# Nanobody mutations against a Hydrogenophaga IclR-ED domain-containing protein

The target was an IclR-ED domain-containing protein from Hydrogenophaga sp.

Target sequence: MLRALVEATVESAAYHVRQGRDRLCLYRVDSPHPVRDHARVGDLLPLGKGAGGRVLVAFDPELSEWERRDRVHYARVRADGYEALVGDRHSEIAGISVPVFRKTGELAAALTLTMPAHRYDERYVKNVLAAARELGSQLP

Starting nanobody, numbered sequentially along the chain: DVQLQESGGGLVQAGGSLRLSCAASGSIDDILLIGWWRQAPGKEREFVARILLGVYTYLADSVKGRFTISIDSAENTLALQMNRLKPEDTAVYYCFAFDDRRYWGQGTQVTVSS

Folding the sequences together gives this model.
Amino acid sequence: MLRALVEATVESAAYHVRQGRDRLCLYRVDSPHPVRDHARVGDLLPLGKGAGGRVLVAFDPELSEWERRDRVHYARVRADGYEALVGDRHSEIAGISVPVFRKTGELAAALTLTMPAHRYDERYVKNVLAAARELGSQLP
Amino acid sequence: DVQLQESGGGLVQAGGSLRLSCAASGSIDDILLIGWWRQAPGKEREFVARILLGVYTYLADSVKGRFTISIDSAENTLALQMNRLKPEDTAVYYCFAFDDRRYWGQGTQVTVSS
């Protein structure tokens, strides 16, 4: 699934889960572009920064403490059903992230597409949403 | 392009109910994000409710417990059931969908008299 998303957008895709106070990148497929986001599998990144971290905070009821730090923002993310950020974590990086839900409705992960800010394209939100639907349907 | 058309607005007494419908071009089941926003006179447009990925509902705090959002696949419509209406619910209600961009209906007026 991540490879199909990267093929369609030519940008990097990552699958992040919450681990304590951080997000953990479990799976990643890199963009073939030489100029790309270089985060790696196994990286631990702070919750509350970047599109993936913000999706985890917005949709995980166990992260209400972090949610309270910026309630208006996270309410918007929940209303939109996704997060798209240009320059939040790094000024030259953009990200689009969507929630991946288990069949039970429980949040499993955040699926994130990352790219240099100058290649940001809001049309990719549809690709990420479609990939998240497919992934969620395949989870046990 | 997605085309959206609202219906079901009108005048109702406080405490009453209305059901809004939104007809979509193409199959509504293929729309990944669809919902309702509203705009009261002199105010900014505000979120009411949406369905994500065909199944995940989310409603604004101001309408939780009073409003229900659903898809009617047989009629190919999005519905908003509004119960225990209050004068503060008076607004133009817009259907919206996201595909390659955001699409908006023309709106339907809901007026709740005290």

All structures and binding effects described here were computed predictions, not measurements.

## 1. Round 1: R50S, L52G, G54Y

In the binder's CDR2, R50 hydrogen-bonded to the backbone of target R78 and A79, L52 rested against target G81, and G54 had no steady contact. The variant's predicted binding was a loss relative to the reference, the best design so far, which remained the starting nanobody. No reliable pose emerged. Shortening two contacting side chains may have been responsible, but the mutations were not separated.

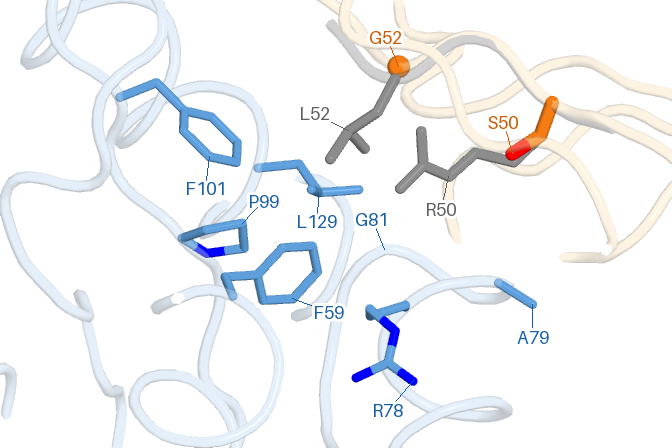
R50S and L52G overlaid on the reference pose near target R78, A79 and G81, with old side chains gray, new ones orange and target residues blue. These views use one predicted model apiece and draw its polar contacts as dashes; a bond that most other predictions lack is treated as absent in the text.

## 2. Round 2: L32P

Binder L32, in CDR1, lay against L129, A130 and R133 on a target helix. L32P pushed predicted binding downward and was dropped. The complex could not be placed confidently. Proline probably shortened the nonpolar contact and constrained the loop's backbone.

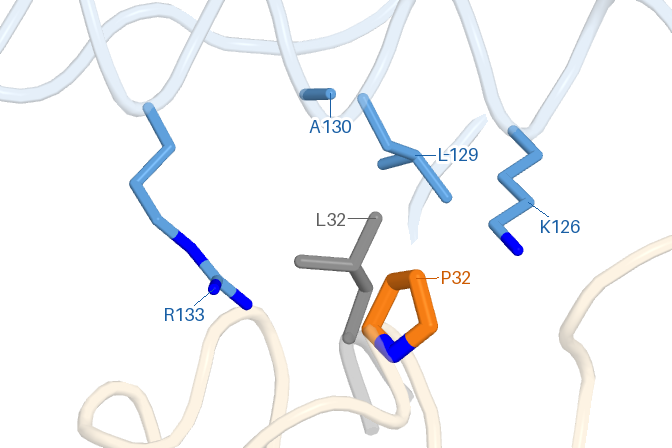
L32P beside target L129, A130 and R133.

## 3. Round 3: I31L, Y58K, D100N

Binder Y58, in CDR2, packed against target R78 and A79 and hydrogen-bonded to R78. Binder I31 had no steady contact, and D100 only grazed target R123 and K126. The variant's predicted affinity was lower, so the reference stood. Its pose was uncertain. A lysine beside the target's arginine could have caused repulsion, though the other mutations may have contributed.

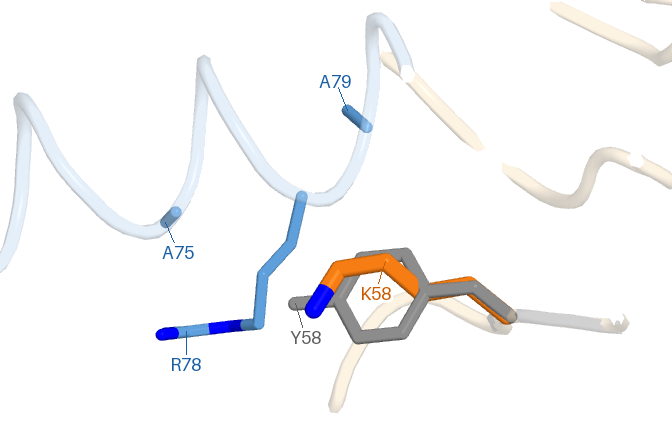
Y58K overlaid on the reference pose near target R78 and A79.

## 4. Round 4: D29Q

Binder D29, in CDR1, only brushed target R133. Set against the reference, D29Q was predicted to bind less well and was discarded. It gave no dependable pose. So light a contact explained little, although the acid may have offered some attraction to the arginine.

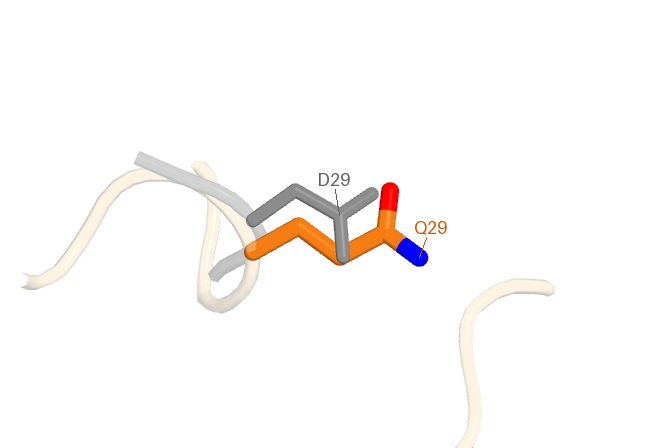
D29Q, with no target residue near enough to draw.

## 5. Round 5: I31W

Binder I31, in CDR1, had no lasting contact with the target. I31W made for a far better predicted binder and became the reference. Tryptophan made no steady contact either, but binder D100 now packed against target R123. The contacts did not account for so large a gain; an indirect effect on loop shape was possible.

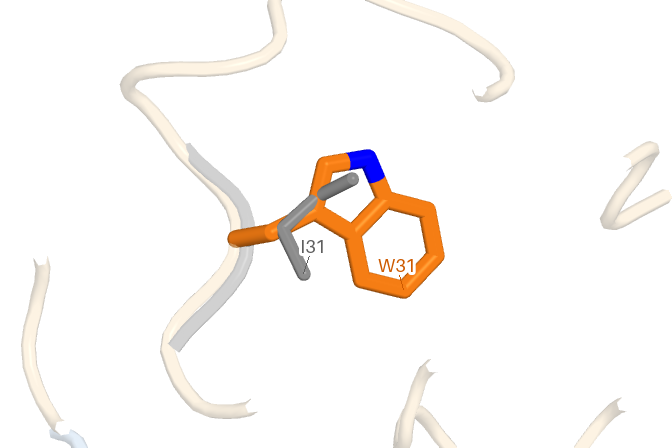
I31W, with no target residue near enough to draw.

## 6. Round 6: L52T, D99E, R102N

Binder L52 contacted target G81 and P99. In CDR3, binder D99 formed a salt bridge with target K126, and binder R102 formed one with target D80. Much weaker binding was computed for the variant, which was set aside. No convincing pose remained. A nonpolar contact and two charge pairs had been altered together, so the cause was unresolved.

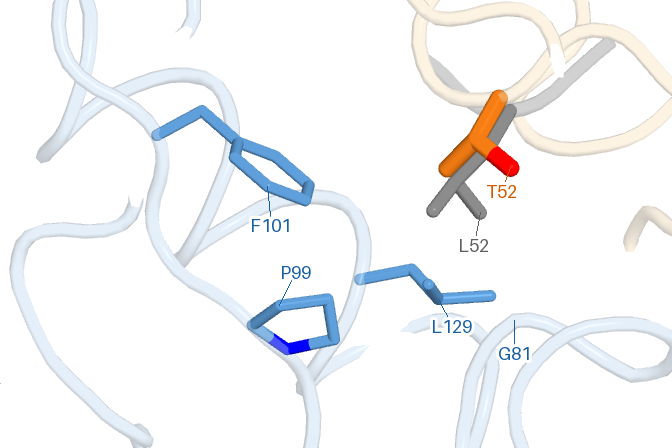
L52T beside target G81, P99, F101 and L129.

## 7. Round 7: L32F

Binder L32 still sat against target L129, A130 and R133. For L32F, predicted binding showed a large loss, and the reference was kept. The pose was unreliable. A rigid ring may have fitted this helix surface less well than leucine.

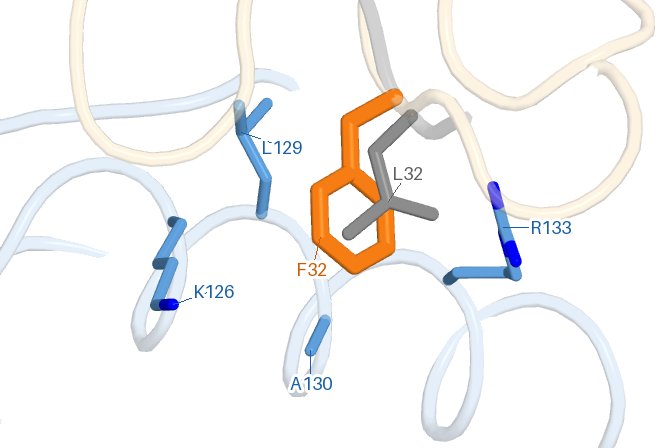
L32F beside target L129, A130 and R133.

## 8. Round 8: L32V

This mutation shortened the binder leucine that touched target L129, A130 and R133. L32V pushed predicted binding sharply downward and was not retained. There was no trustworthy pose. Valine, shorter and branched nearer the backbone, probably could not reproduce leucine's fit.

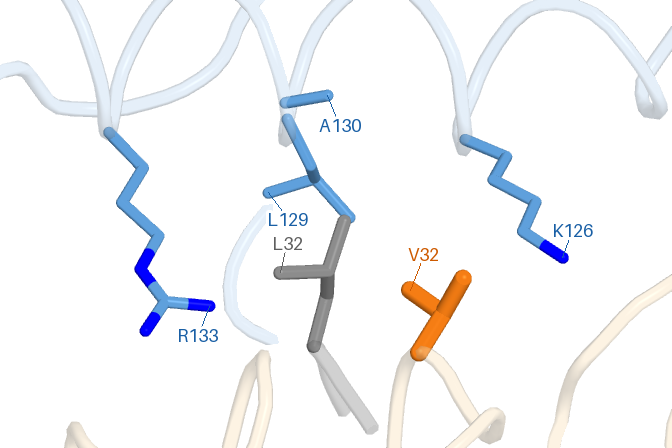
L32V beside target L129, A130 and R133.

## 9. Round 9: L32M, Y56E, Y58R

Binder L32 contacted target L129, A130 and R133, binder Y56 lay on target F101, and binder Y58 engaged target R78 and A79. The variant's modelled affinity was lower, leaving the reference in place.

Binder M32 kept target L129 and A130 but no longer packed on R133, while binder E56 touched target F59 and F101. Binder R58 lost the hydrogen bond and put a positive charge near target R78. Other contacts shifted in all three CDRs. Repulsion was a plausible contributor, but no mutation was isolated.

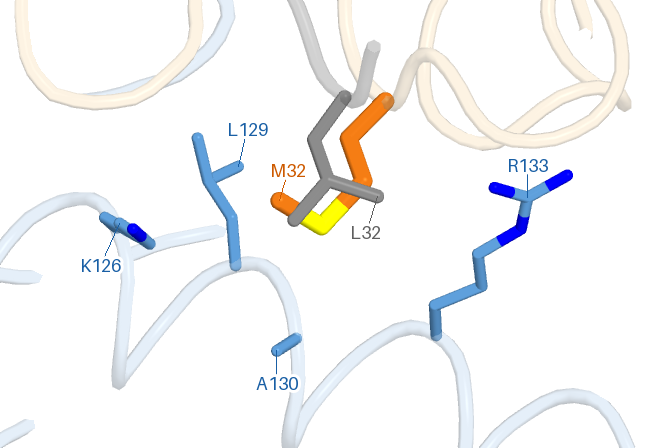
L32M beside target L129, A130 and R133.

## 10. Round 10: D29T, Y58I, D100N

Binder D29 grazed target R133, binder Y58 packed and hydrogen-bonded at target R78, and binder D100 touched target R123. Predicted binding proved far inferior to that of the reference, which stayed. The pose could not be established. Isoleucine lacked tyrosine's ring and hydroxyl, but removing two acids near target arginines might also have mattered.

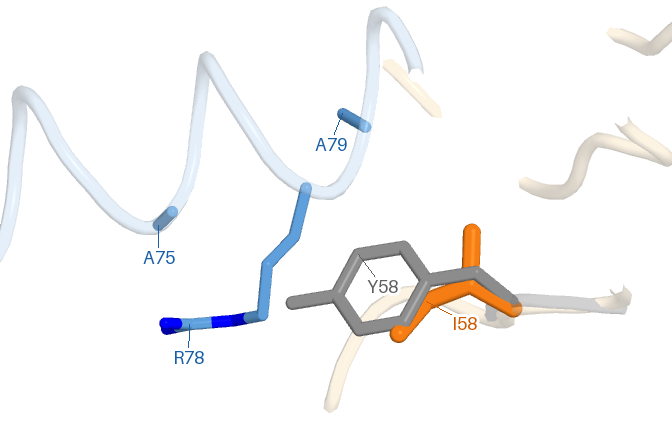
Y58I overlaid on the reference pose near target R78 and A79.

## 11. Round 11: Y56K

Binder Y56, in CDR2, rested on target F101. Y56K made for a worse predicted binder and was dropped. Lysine still touched F101 and added a hydrogen bond to the backbone of target G105. That bond apparently did not compensate for losing the contact between aromatic rings.

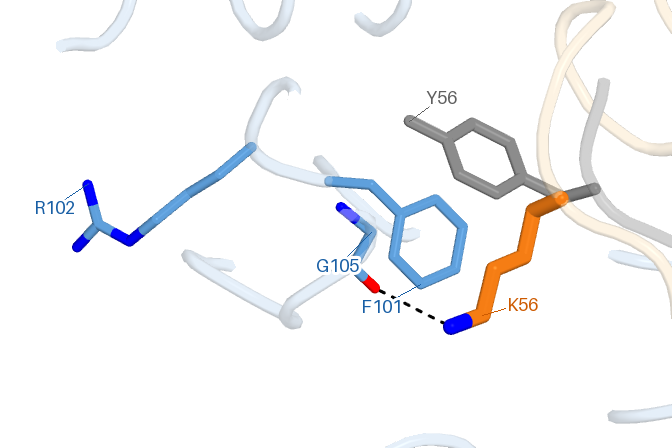
Y56K beside target F101, R102 and G105.

## 12. Round 12: L53F

Binder L53, in CDR2, packed against target L129 and R133. Tighter binding was computed for L53F, which joined I31W in the reference. Phenylalanine kept both contacts and also reached target F101 and A132, although binder F98 lost touch with target E122. The larger ring probably filled more of the largely nonpolar surface between the target's strand and helix.

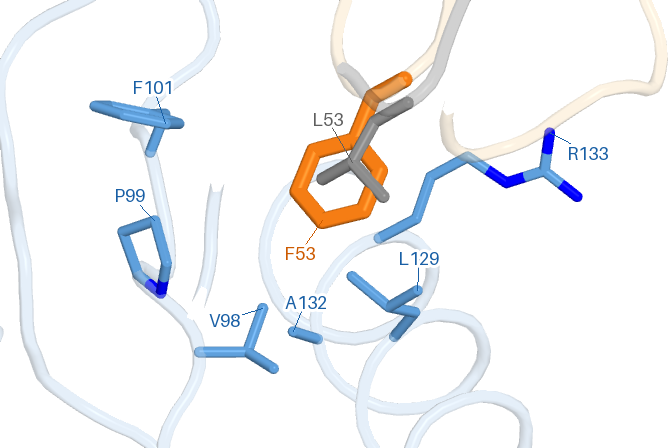
L53F beside target F101, L129, A132 and R133.

## 13. Round 13: D99L

Binder D99 packed against target K126 and formed a salt bridge with it. With D99L, predicted binding fell relative to the reference, so aspartate stayed. Leucine scarcely reached K126, and binder L33 lost contact with target Y82. The missing charge pair was the likely cause.

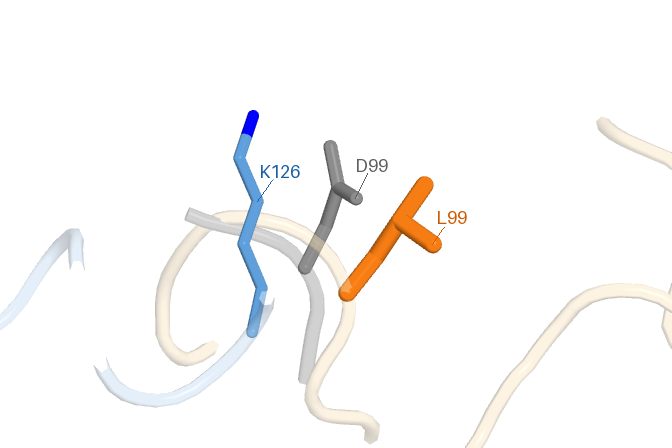
D99L beside target K126.

## 14. Round 14: L32F

The binder leucine on target L129, A130 and R133 was again replaced, now alongside F53. L32F pushed predicted binding downward and was discarded. This time a pose held: the ring kept those contacts and added target K126, while binder L33 lost target Y82. Touching more residues did not mean a better fit, perhaps because the ring disturbed neighboring packing.

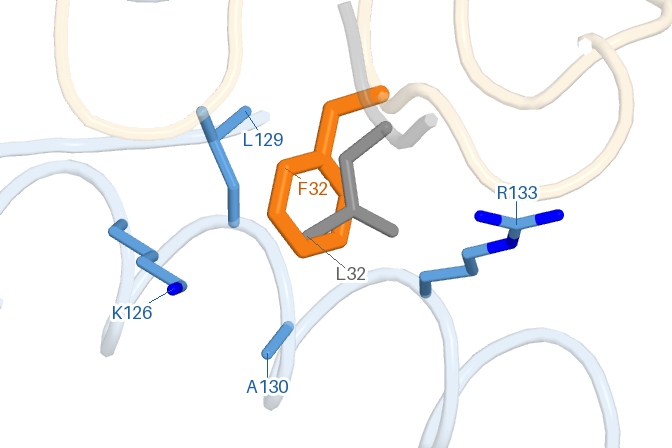
L32F beside target K126, L129, A130 and R133.

## 15. Round 15: L33S, R50Y, D99E

Binder L33, in CDR1, contacted target D80 and Y82. Binder R50 bonded to the backbone of target R78 and A79, and binder D99 paired with target K126. The variant's expected affinity was much lower, and the reference was unchanged. No credible pose was obtained. All three mutations altered interface residues, so any could have contributed.

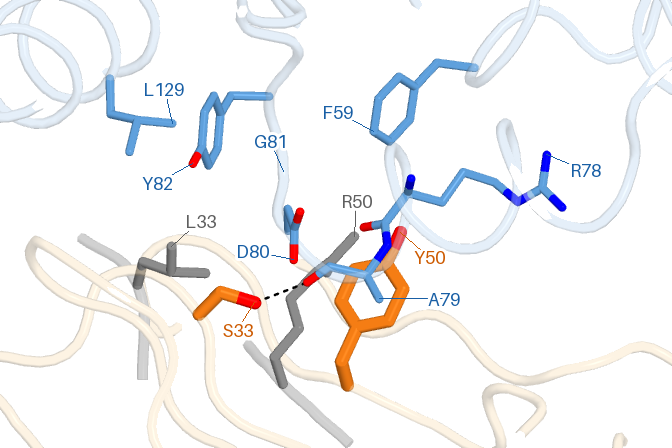
R50Y and L33S beside target R78, A79, D80 and Y82.

## 16. Round 16: L52I

Binder L52 now lightly touched target G81, P99, F101 and L129. Compared with the reference, L52I was predicted to be inferior and was not kept. Isoleucine packed against G81 alone, and binder L33 lost target D80. Branching closer to the backbone may have suited this spot less well.

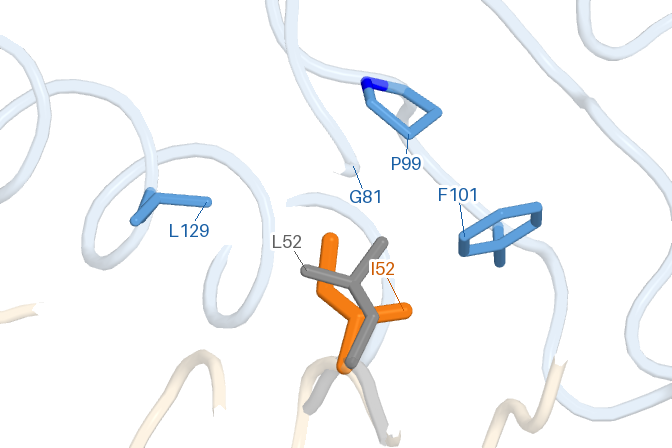
L52I beside target G81, P99, F101 and L129.

## 17. Round 17: W31L, L33I, V55R

Binder L33 lay against target D80 and Y82, while binder W31 and V55 had no steady contacts. The mutations made for a better predicted binder, and all three entered the reference.

Binder I33 touched target Y82 and L129, exchanging an acidic neighbor for a nonpolar one. Binder R55, in CDR2, hydrogen-bonded to the backbone of target K103. Binder L31 made no steady contact, and F53 lost target F101. Either new interaction could have helped, but their effects were not separated.

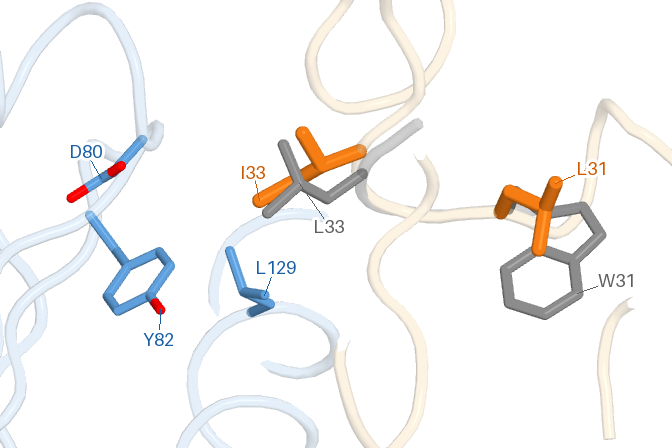
L33I and W31L, shown with target D80, Y82 and L129.

## 18. Round 18: R50Y

Binder R50 hydrogen-bonded to the backbone of target R78. Far weaker binding was computed for R50Y, so arginine stayed. The variant had no well-defined pose. Tyrosine probably could not match arginine's flexible reach and hydrogen-bond donors at the end of this target helix.

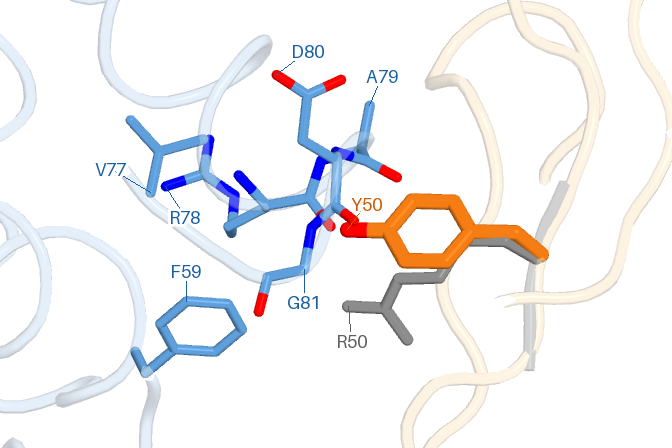
R50Y overlaid on the reference pose near target R78, A79 and D80.

## Final design and target preferences

The best design came from round 17 and carried I31L, L33I, L53F and V55R. It was predicted to bind far better than the start, with a confidently modelled interface.

Final sequence: DVQLQESGGGLVQAGGSLRLSCAASGSIDDLLIIGWWRQAPGKEREFVARILFGRYTYLADSVKGRFTISIDSAENTLALQMNRLKPEDTAVYYCFAFDDRRYWGQGTQVTVSS

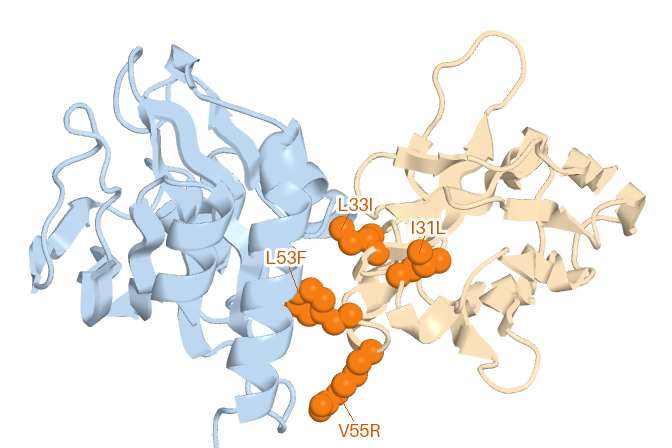
The final complex, with the target pale blue, the binder pale orange and side chains differing from the start as orange spheres.

The predictions favored well-fitted nonpolar side chains around target L129. Binder position 32 preferred leucine to proline, valine or phenylalanine, whereas position 53 benefited from phenylalanine, which finally contacted target V98, L129, A132 and R133. Binder I33 and F98 also met target L129, and position 52 preferred leucine to isoleucine.

Around that patch, the predictions favored arginine at binder position 50 for the target R78 backbone, aspartate at 99 for target K126, and tyrosine at 56 for target F101. Binder F47 and Y58 covered target A79, and Y58 also bonded to target R78. Support for binder I33, R55 and Y58 came only from combined mutations.

The changes to avoid were those that removed these polar anchors or reshaped L32, and probably those placing positive charge beside target R78 at binder position 58. Binder positions 29 and 31 also affected predicted binding despite little or no direct contact.